A binder for this site on the polyketide cyclase has to satisfy two kinds of chemistry at once. One part of the surface is a largely greasy helical stretch, which calls for close nonpolar packing. Beside it lie arginines and exposed backbone, polar groups that are costly to take out of water unless they get something in return. The binder here is a helical miniprotein of 65 residues. All structures and binding outcomes below are computed predictions, and none has been measured at the bench.

Target sequence: MSRIRGTLDIARPVEEVFDFVADQRNEPAYNPRMTASTMLTDGPVGVGTRFAATVLSRGKPLGVTIEVTGFDRPRRMATRSVMAGAVVEGEVRLEPTSGGTRFSWDWTVTLGGPGRFAGPAIALIGRHQERTIWTGLKHHLEQDVSGEAQGEKRADAQRDETERHGVDG

Starting binder: SLTREEVEKQLGRIFSEYDYEGSTAGFLREYGRLYEEIKDSDDPAILRAARDAFKAYVIFSRHYP

Predicted structure:
Amino acid sequence: MSRIRGTLDIARPVEEVFDFVADQRNEPAYNPRMTASTMLTDGPVGVGTRFAATVLSRGKPLGVTIEVTGFDRPRRMATRSVMAGAVVEGEVRLEPTSGGTRFSWDWTVTLGGPGRFAGPAIALIGRHQERTIWTGLKHHLEQDVSGEAQGEKRADAQRDETERHGVDG
Amino acid sequence: SLTREEVEKQLGRIFSEYDYEGSTAGFLREYGRLYEEIKDSDDPAILRAARDAFKAYVIFSRHYP
Repeated sequence: MSRIRGTLDIARPVEEVFDFVADQRNEPAYNPRMTASTMLTDGPVGVGTRFAATVLSRGKPLGVTIEVTGFDRPRRMATRSVMAGAVVEGEVRLEPTSGGTRFSWDWTVTLGGPGRFAGPAIALIGRHQERTIWTGLKHHLEQDVSGEAQGEKRADAQRDETERHGVDG
Repeated sequence: SLTREEVEKQLGRIFSEYDYEGSTAGFLREYGRLYEEIKDSDDPAILRAARDAFKAYVIFSRHYP
């Protein structure tokens, strides 16, 4: 059993970040290891919502079932993810800041079979993998901010014909 | 010389690339390059981290195809 924690800042409003992350069908957009994610349950995302995802593991597809086990919009979501040889459970927490959102993760990884002896290394590996995923999220969401700024710049150039100013980024 | 933090980040990256791509040759090449930089370290935590990462590689390459 290994614990993986981290944090980073995202320059977007907390509700926007939460809603994007909570709908885990969005994860393939920022996690290059996840090739598919579909919702297995009906209705809005909340406790009991389940997703079926596919991740690449050693170059091959690996099925993951993700269940939402806690949901306190826009501050907290907990999940339990099950795949062959591993269970990952824990939460993300979001705090508004003057610059946007402080995004934090706290996961416990339980490996089955021979993998249970890899525990000391899993924190190093998971720390890297999680930082990569959430840095990807940051860039994806802030690319929209950058795109809005570029869109505002393009709109300003077009607006030599009409007046418009973009959304605050 | 590399700090403990730098070594741990490189080990995490090297294993994560293996876990993503499945290339044993890639893992051994990158791990070997890092090991040559750290093999004479007097920090036992660095050498322990490297050993633990290699052990995880052996377990995963043999038991989680």

At the start, the binder's first helix lays E8, R13, F15 and S16 along the target's L124, I125, H128 and Q129. At the end of that helix, binder residues Y18, D19 and Y20 meet the target's R33 and its strand and loop from L56 to G59. Binder D52 and I59, in the third helix, and H63 and Y64, in the tail, cover the region around target P114, F117, A118 and P120. Each trial alters the running best, which to begin with is this design.

## Trial 1: G12->L

With G12->L, predicted binding comes out weaker than for the running best. Binder G12, in the first helix, just grazes target L124, I125 and H128, and with leucine there the binder can no longer be placed reliably. Glycine may be what lets the two helices lie so close.

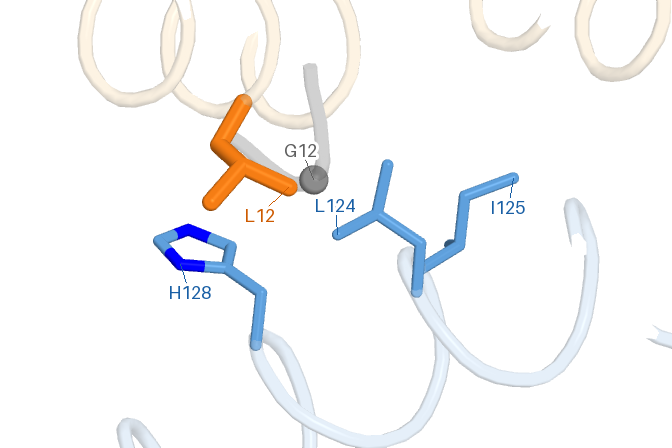
G12->L beside target L124, I125 and H128, with the old side chain in gray, the new one in orange and target residues in blue. Each close-up shows one of several predicted models, with close polar atoms joined by dashes; a bond that most other predictions lack is treated as absent in the text.

## Trial 2: S16->L

In the predictions, S16->L appears to be neutral. Leucine rests against target H128 and Q129, as serine does. Nearby, hydrogen bonds reshuffle around binder D19 and Y20, and binder D52 loses touch with target P120. With no clear net gain, serine stays.

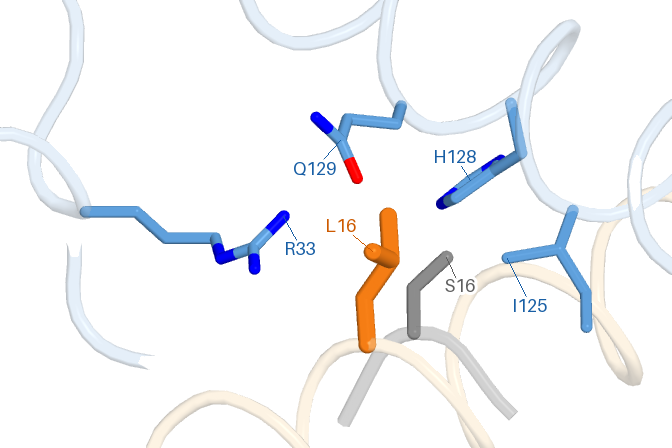
S16->L with target R33, I125, H128 and Q129.

## Trial 3: Y20->N and E21->S

For the variant carrying Y20->N and E21->S, modelled binding probably deteriorates. Binder Y20 leans on target R33 and L56 and makes a backbone hydrogen bond with G59, while binder E21 only brushes R58 and G59. The variant has no dependable docking position. Losing the aromatic ring is a plausible cause, but this trial cannot separate the two swaps.

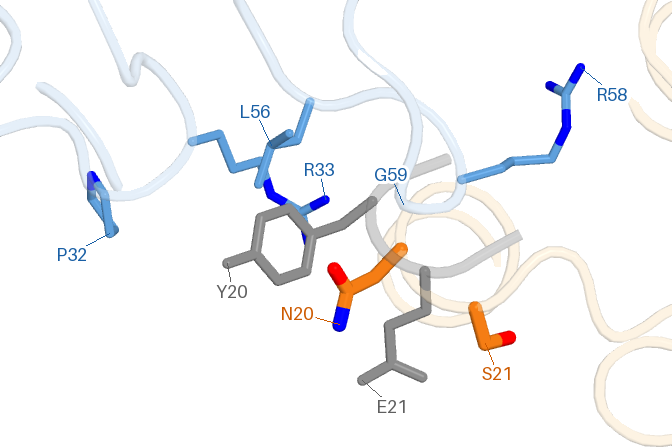
Y20->N and E21->S with target P32, R33, L56, R58 and G59.

## Trial 4: R13->P

The predicted affinity with R13->P trails that of the running best. Binder R13 lies against target H128, and after the swap the arrangement of the complex becomes uncertain. Proline lacks the backbone NH that a helix needs, so it may distort the first helix right at the interface.

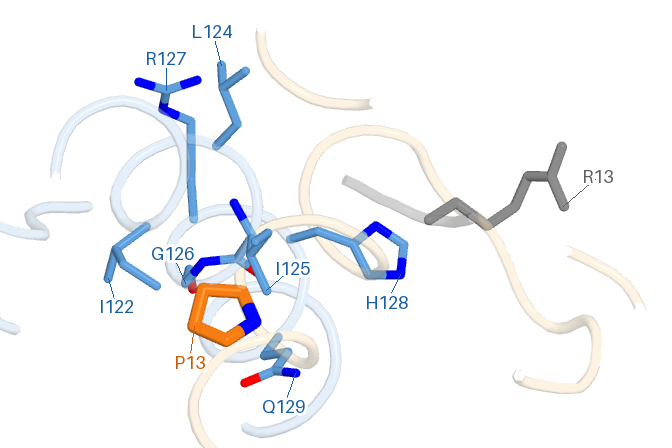
R13->P laid onto the earlier design's pose, with target I122 and L124 through Q129.

## Trial 5: G22->L

Here the swap is G22->L, and computed binding is diminished by it. Binder G22 sits in the loop after the first helix, in faint contact with target R58 and G59. The leucine variant finds no convincing fit. Glycine can adopt backbone angles that other residues resist, and this turn may depend on that.

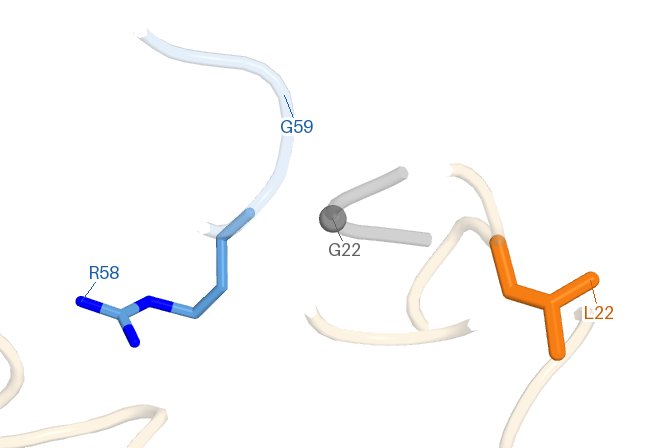
G22->L superposed on the earlier design's pose, near target R58 and G59.

## Trial 6: S16->H

With S16->H, modelled binding comes out weaker than for the running best. Serine's contact with target H128 and Q129 gives way to a complex too uncertain to interpret. Since leucine is tolerated here, size alone is an unlikely reason, and histidine's flat, polar ring may simply be harder to accommodate.

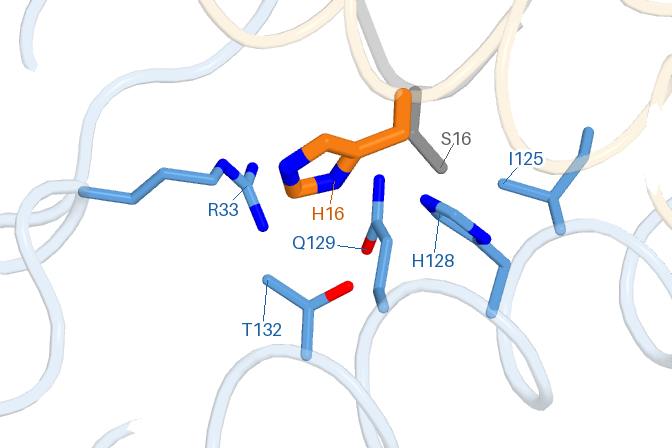
S16->H with target R33, I125, H128, Q129 and T132.

## Trial 7: F15->L

F15->L appears to boost predicted binding. Both side chains reach from the first helix to target I125, but with leucine, binder F60 in the third helix also settles against target A118. The smaller hydrophobic residue perhaps lets the rest of the binder sit closer. This variant becomes the running best.

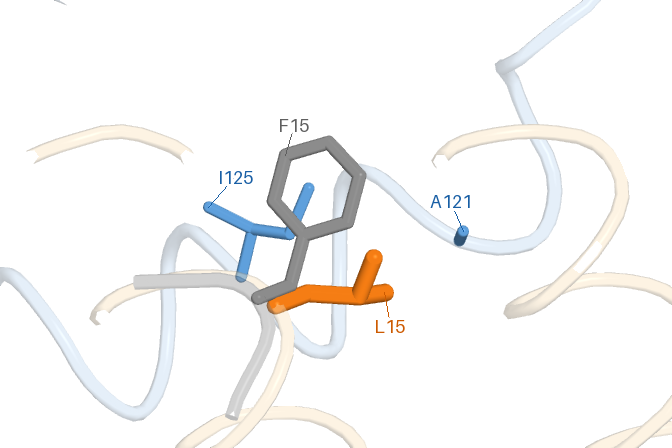
F15->L with target A121 and I125.

## Trial 8: G12->N and R13->K

With G12->N and R13->K together, binding is expected to deteriorate sharply. The original pair faces target L124, I125 and H128, and the new pair leaves the binder without a reliable placement. Lysine keeps the positive charge, so crowding at position 12 is a reasonable suspicion, though neither swap is tested alone.

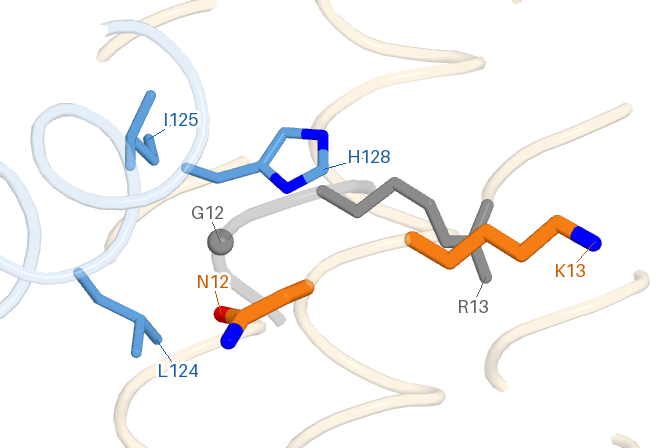
G12->N and R13->K with target L124, I125 and H128.

## Trial 9: H63->Y

The computed affinity with H63->Y roughly equals that of the running best. In the binder's tail, either ring lies against target P114. Flat rings generally pair well with proline, and the larger one seems to add nothing, so H63 is retained.

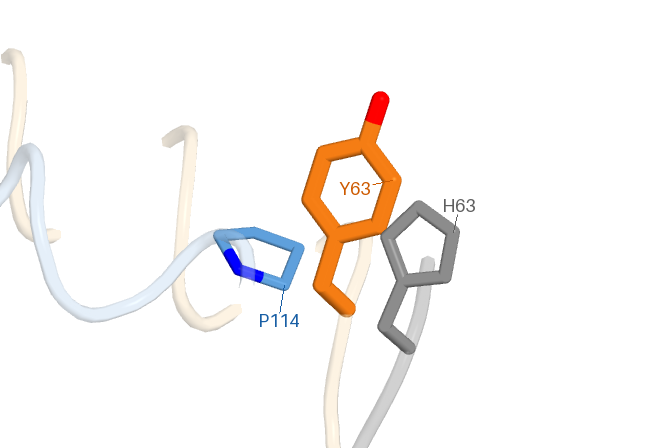
H63->Y next to target P114.

## Trial 10: G12->Y

Next comes G12->Y, which greatly diminishes predicted binding. Where glycine skims target L124, I125 and H128, tyrosine yields no trustworthy complex. Every variant with a side chain at position 12 has fared worse, which suggests there is too little room, however inviting the greasy neighbors look.

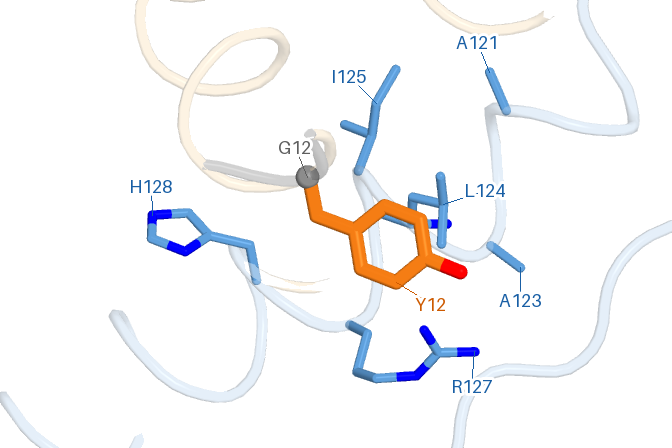
G12->Y laid onto the earlier design's pose, with target A121, A123, L124, I125, R127 and H128.

## Trial 11: K9->E

With K9->E, predicted binding comes out stronger than for the running best. Binder K9, in the first helix, has no lasting contact with the target, whereas glutamate hydrogen bonds to target H128. A negative charge may also suit a surface that carries R127. Two contacts lapse, binder S16 with target H128 and binder Y64 with target P114, apparently at an affordable cost. E9 joins L15 in the running best.

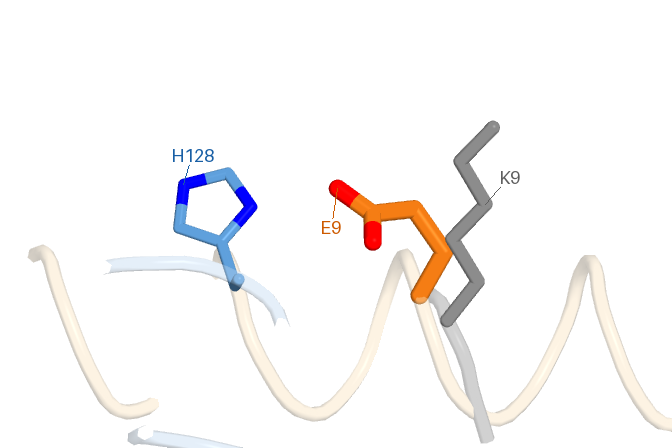
K9->E next to target H128.

## Trial 12: Y20->R

In the model, Y20->R appears to compromise binding. Arginine preserves the backbone hydrogen bonds to target R58 and G59 but loses tyrosine's packing against R33 and L56. That points to a contribution from the ring itself, and a positive charge near two target arginines may add a penalty.

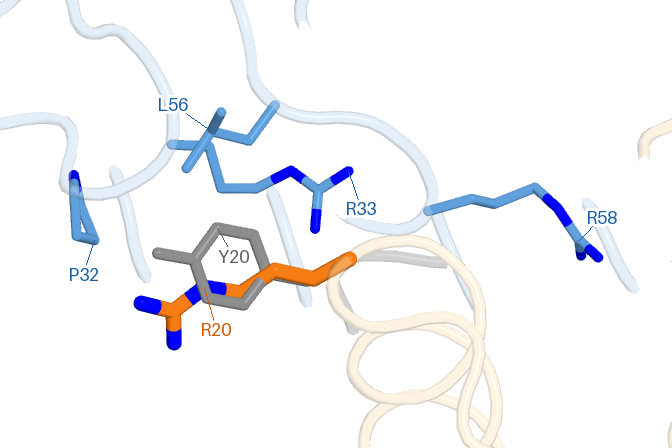
Y20->R with target P32, R33, L56 and R58.

## Trial 13: K55->F

For the K55->F variant, computed binding probably deteriorates. Binder K55, in the third helix, hardly reaches target F117, while phenylalanine makes proper contact with it. That looks like a gain, so the contacts do not explain the result.

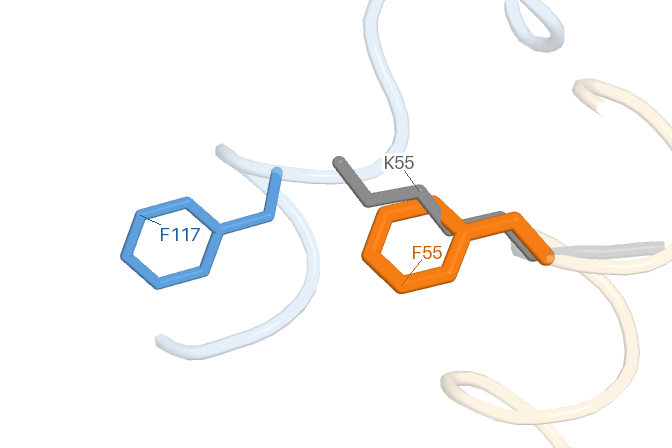
K55->F next to target F117.

## Trial 14: D19->G

The predicted affinity with D19->G falls far behind that of the running best. Binder D19 holds target R58 through both a salt bridge and a backbone hydrogen bond, and the glycine variant has no well-defined position on the target. Besides removing the side chain, glycine may loosen the helix end that presents this backbone.

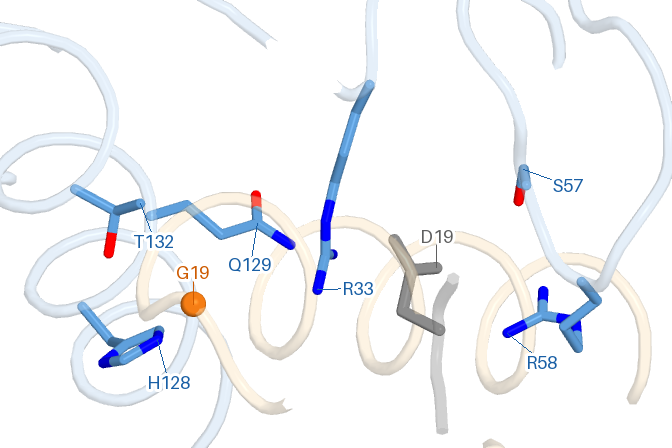
D19->G superposed on the earlier design's pose, with target R33, S57, R58, H128, Q129 and T132.

## Trial 15: F60->E

This trial examines F60->E, and modelled binding is much diminished. Glutamate forms a salt bridge with target R58 but gives up phenylalanine's contacts with A118 and I125. A charge pair competes with water, and it seems a poor trade for covering this hydrophobic patch.

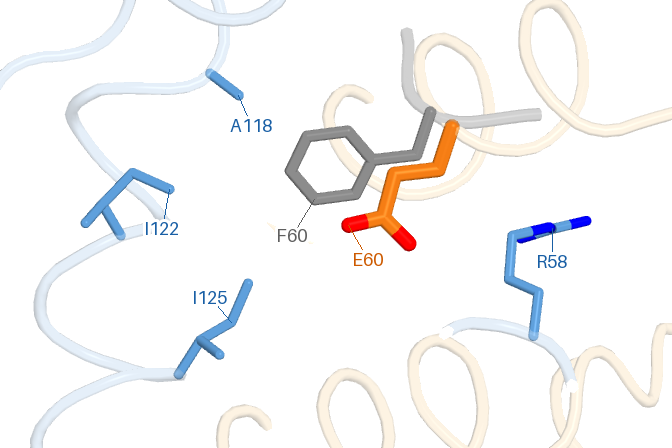
F60->E with target R58, A118, I122 and I125.

## Trial 16: R13->H

With R13->H, computed binding comes out weaker than for the running best. Histidine still lies against target H128 and even adds a hydrogen bond to it, so the contacts offer no explanation. One possibility is that arginine, which favors helices more than histidine or proline does, steadies the first helix.

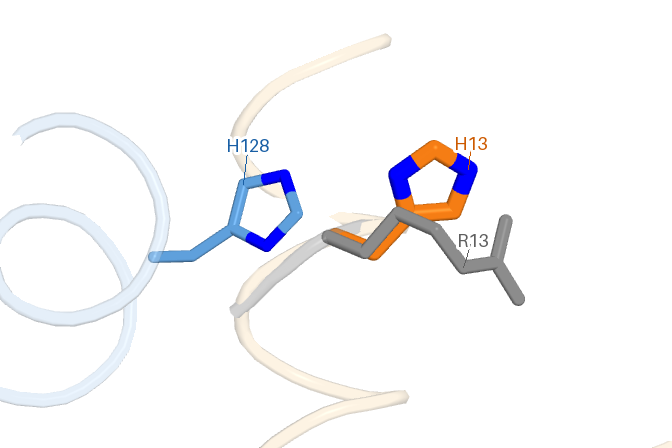
R13->H next to target H128.

## Trial 17: D19->H

D19->H appears to weaken predicted binding. Histidine has a backbone hydrogen bond to target R58 but no salt bridge. Its neighbors shift too: binder S16 and Y18 gain hydrogen bonds to target Q129 and R58, respectively, while binder Y20 picks up S57 but loses its L56 contact and its backbone bond to G59. The missing charge pair and the disturbed Y20 may together outweigh the gains.

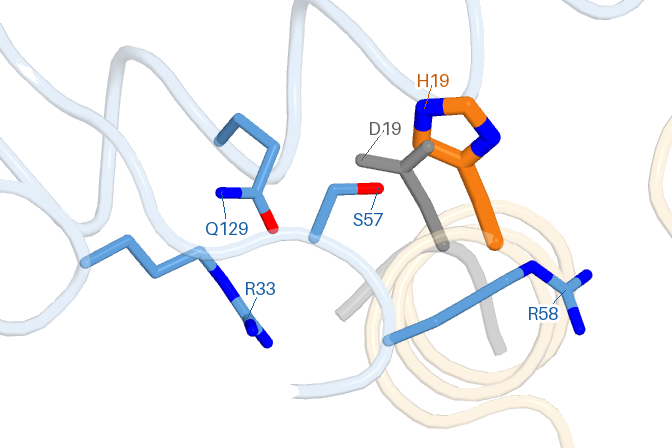
D19->H with target R33, S57, R58 and Q129.

## Trial 18: D19->L and Y64->Q

For the variant with D19->L and Y64->Q, modelled binding probably improves. Leucine also forfeits the salt bridge, but it keeps the backbone bond to target R58 and reaches target I125. Binder position 64 only grazes R58 before and after, and binder F60 gains a backbone hydrogen bond to R58. Hydrophobic packing may compensate at position 19 in a way that glycine and histidine cannot, although neither swap can be credited alone. Both are carried forward.

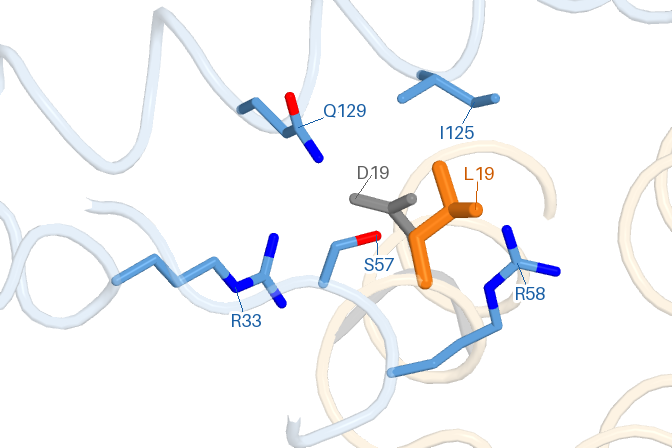
D19->L with target R33, S57, R58, I125 and Q129.

## The best design and what the target wants

The best of the series carries K9->E, F15->L, D19->L and Y64->Q. Its predicted binding is far better than that of the start, and its interface is modelled with confidence.

Final binder: SLTREEVEEQLGRILSEYLYEGSTAGFLREYGRLYEEIKDSDDPAILRAARDAFKAYVIFSRHQP

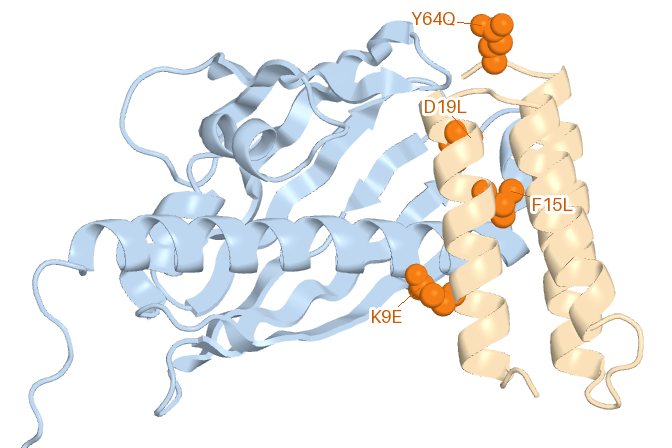
The whole final complex, with the target in pale blue, the binder in pale orange and the side chains that differ from the start as orange spheres.

Along the target's helical stretch, the predictions favor fitted hydrophobic side chains. Binder L15, L19 and F60 gather around target I125, binder L11 meets L124, and binder I59 covers P114, F117 and A118. Polar residues border this patch: binder E8 pairs with target R127, binder E9 hydrogen bonds to H128, and binder R13 rests against that same histidine. There is some freedom at binder position 16, which accepts serine or leucine, and at 63, which accepts histidine or tyrosine.

At the target's loop, the predictions favor backbone hydrogen bonds from binder positions 19 and 20 to R58 and G59, with an aromatic ring at 20 lying on target R33 and L56. Binder E17 forms a salt bridge with R33, but one from position 19 to R58 appears dispensable in a design that packs leucine there.

The predictions argue against replacing the binder's glycines at 12 and 22, and against proline or histidine at 13, histidine at 16, glycine or histidine at 19, phenylalanine at 55, and charged residues in place of the rings at 20 and 60. An added contact is not enough by itself: the favored designs make their new contacts while keeping the close helix packing and the backbone pairing intact.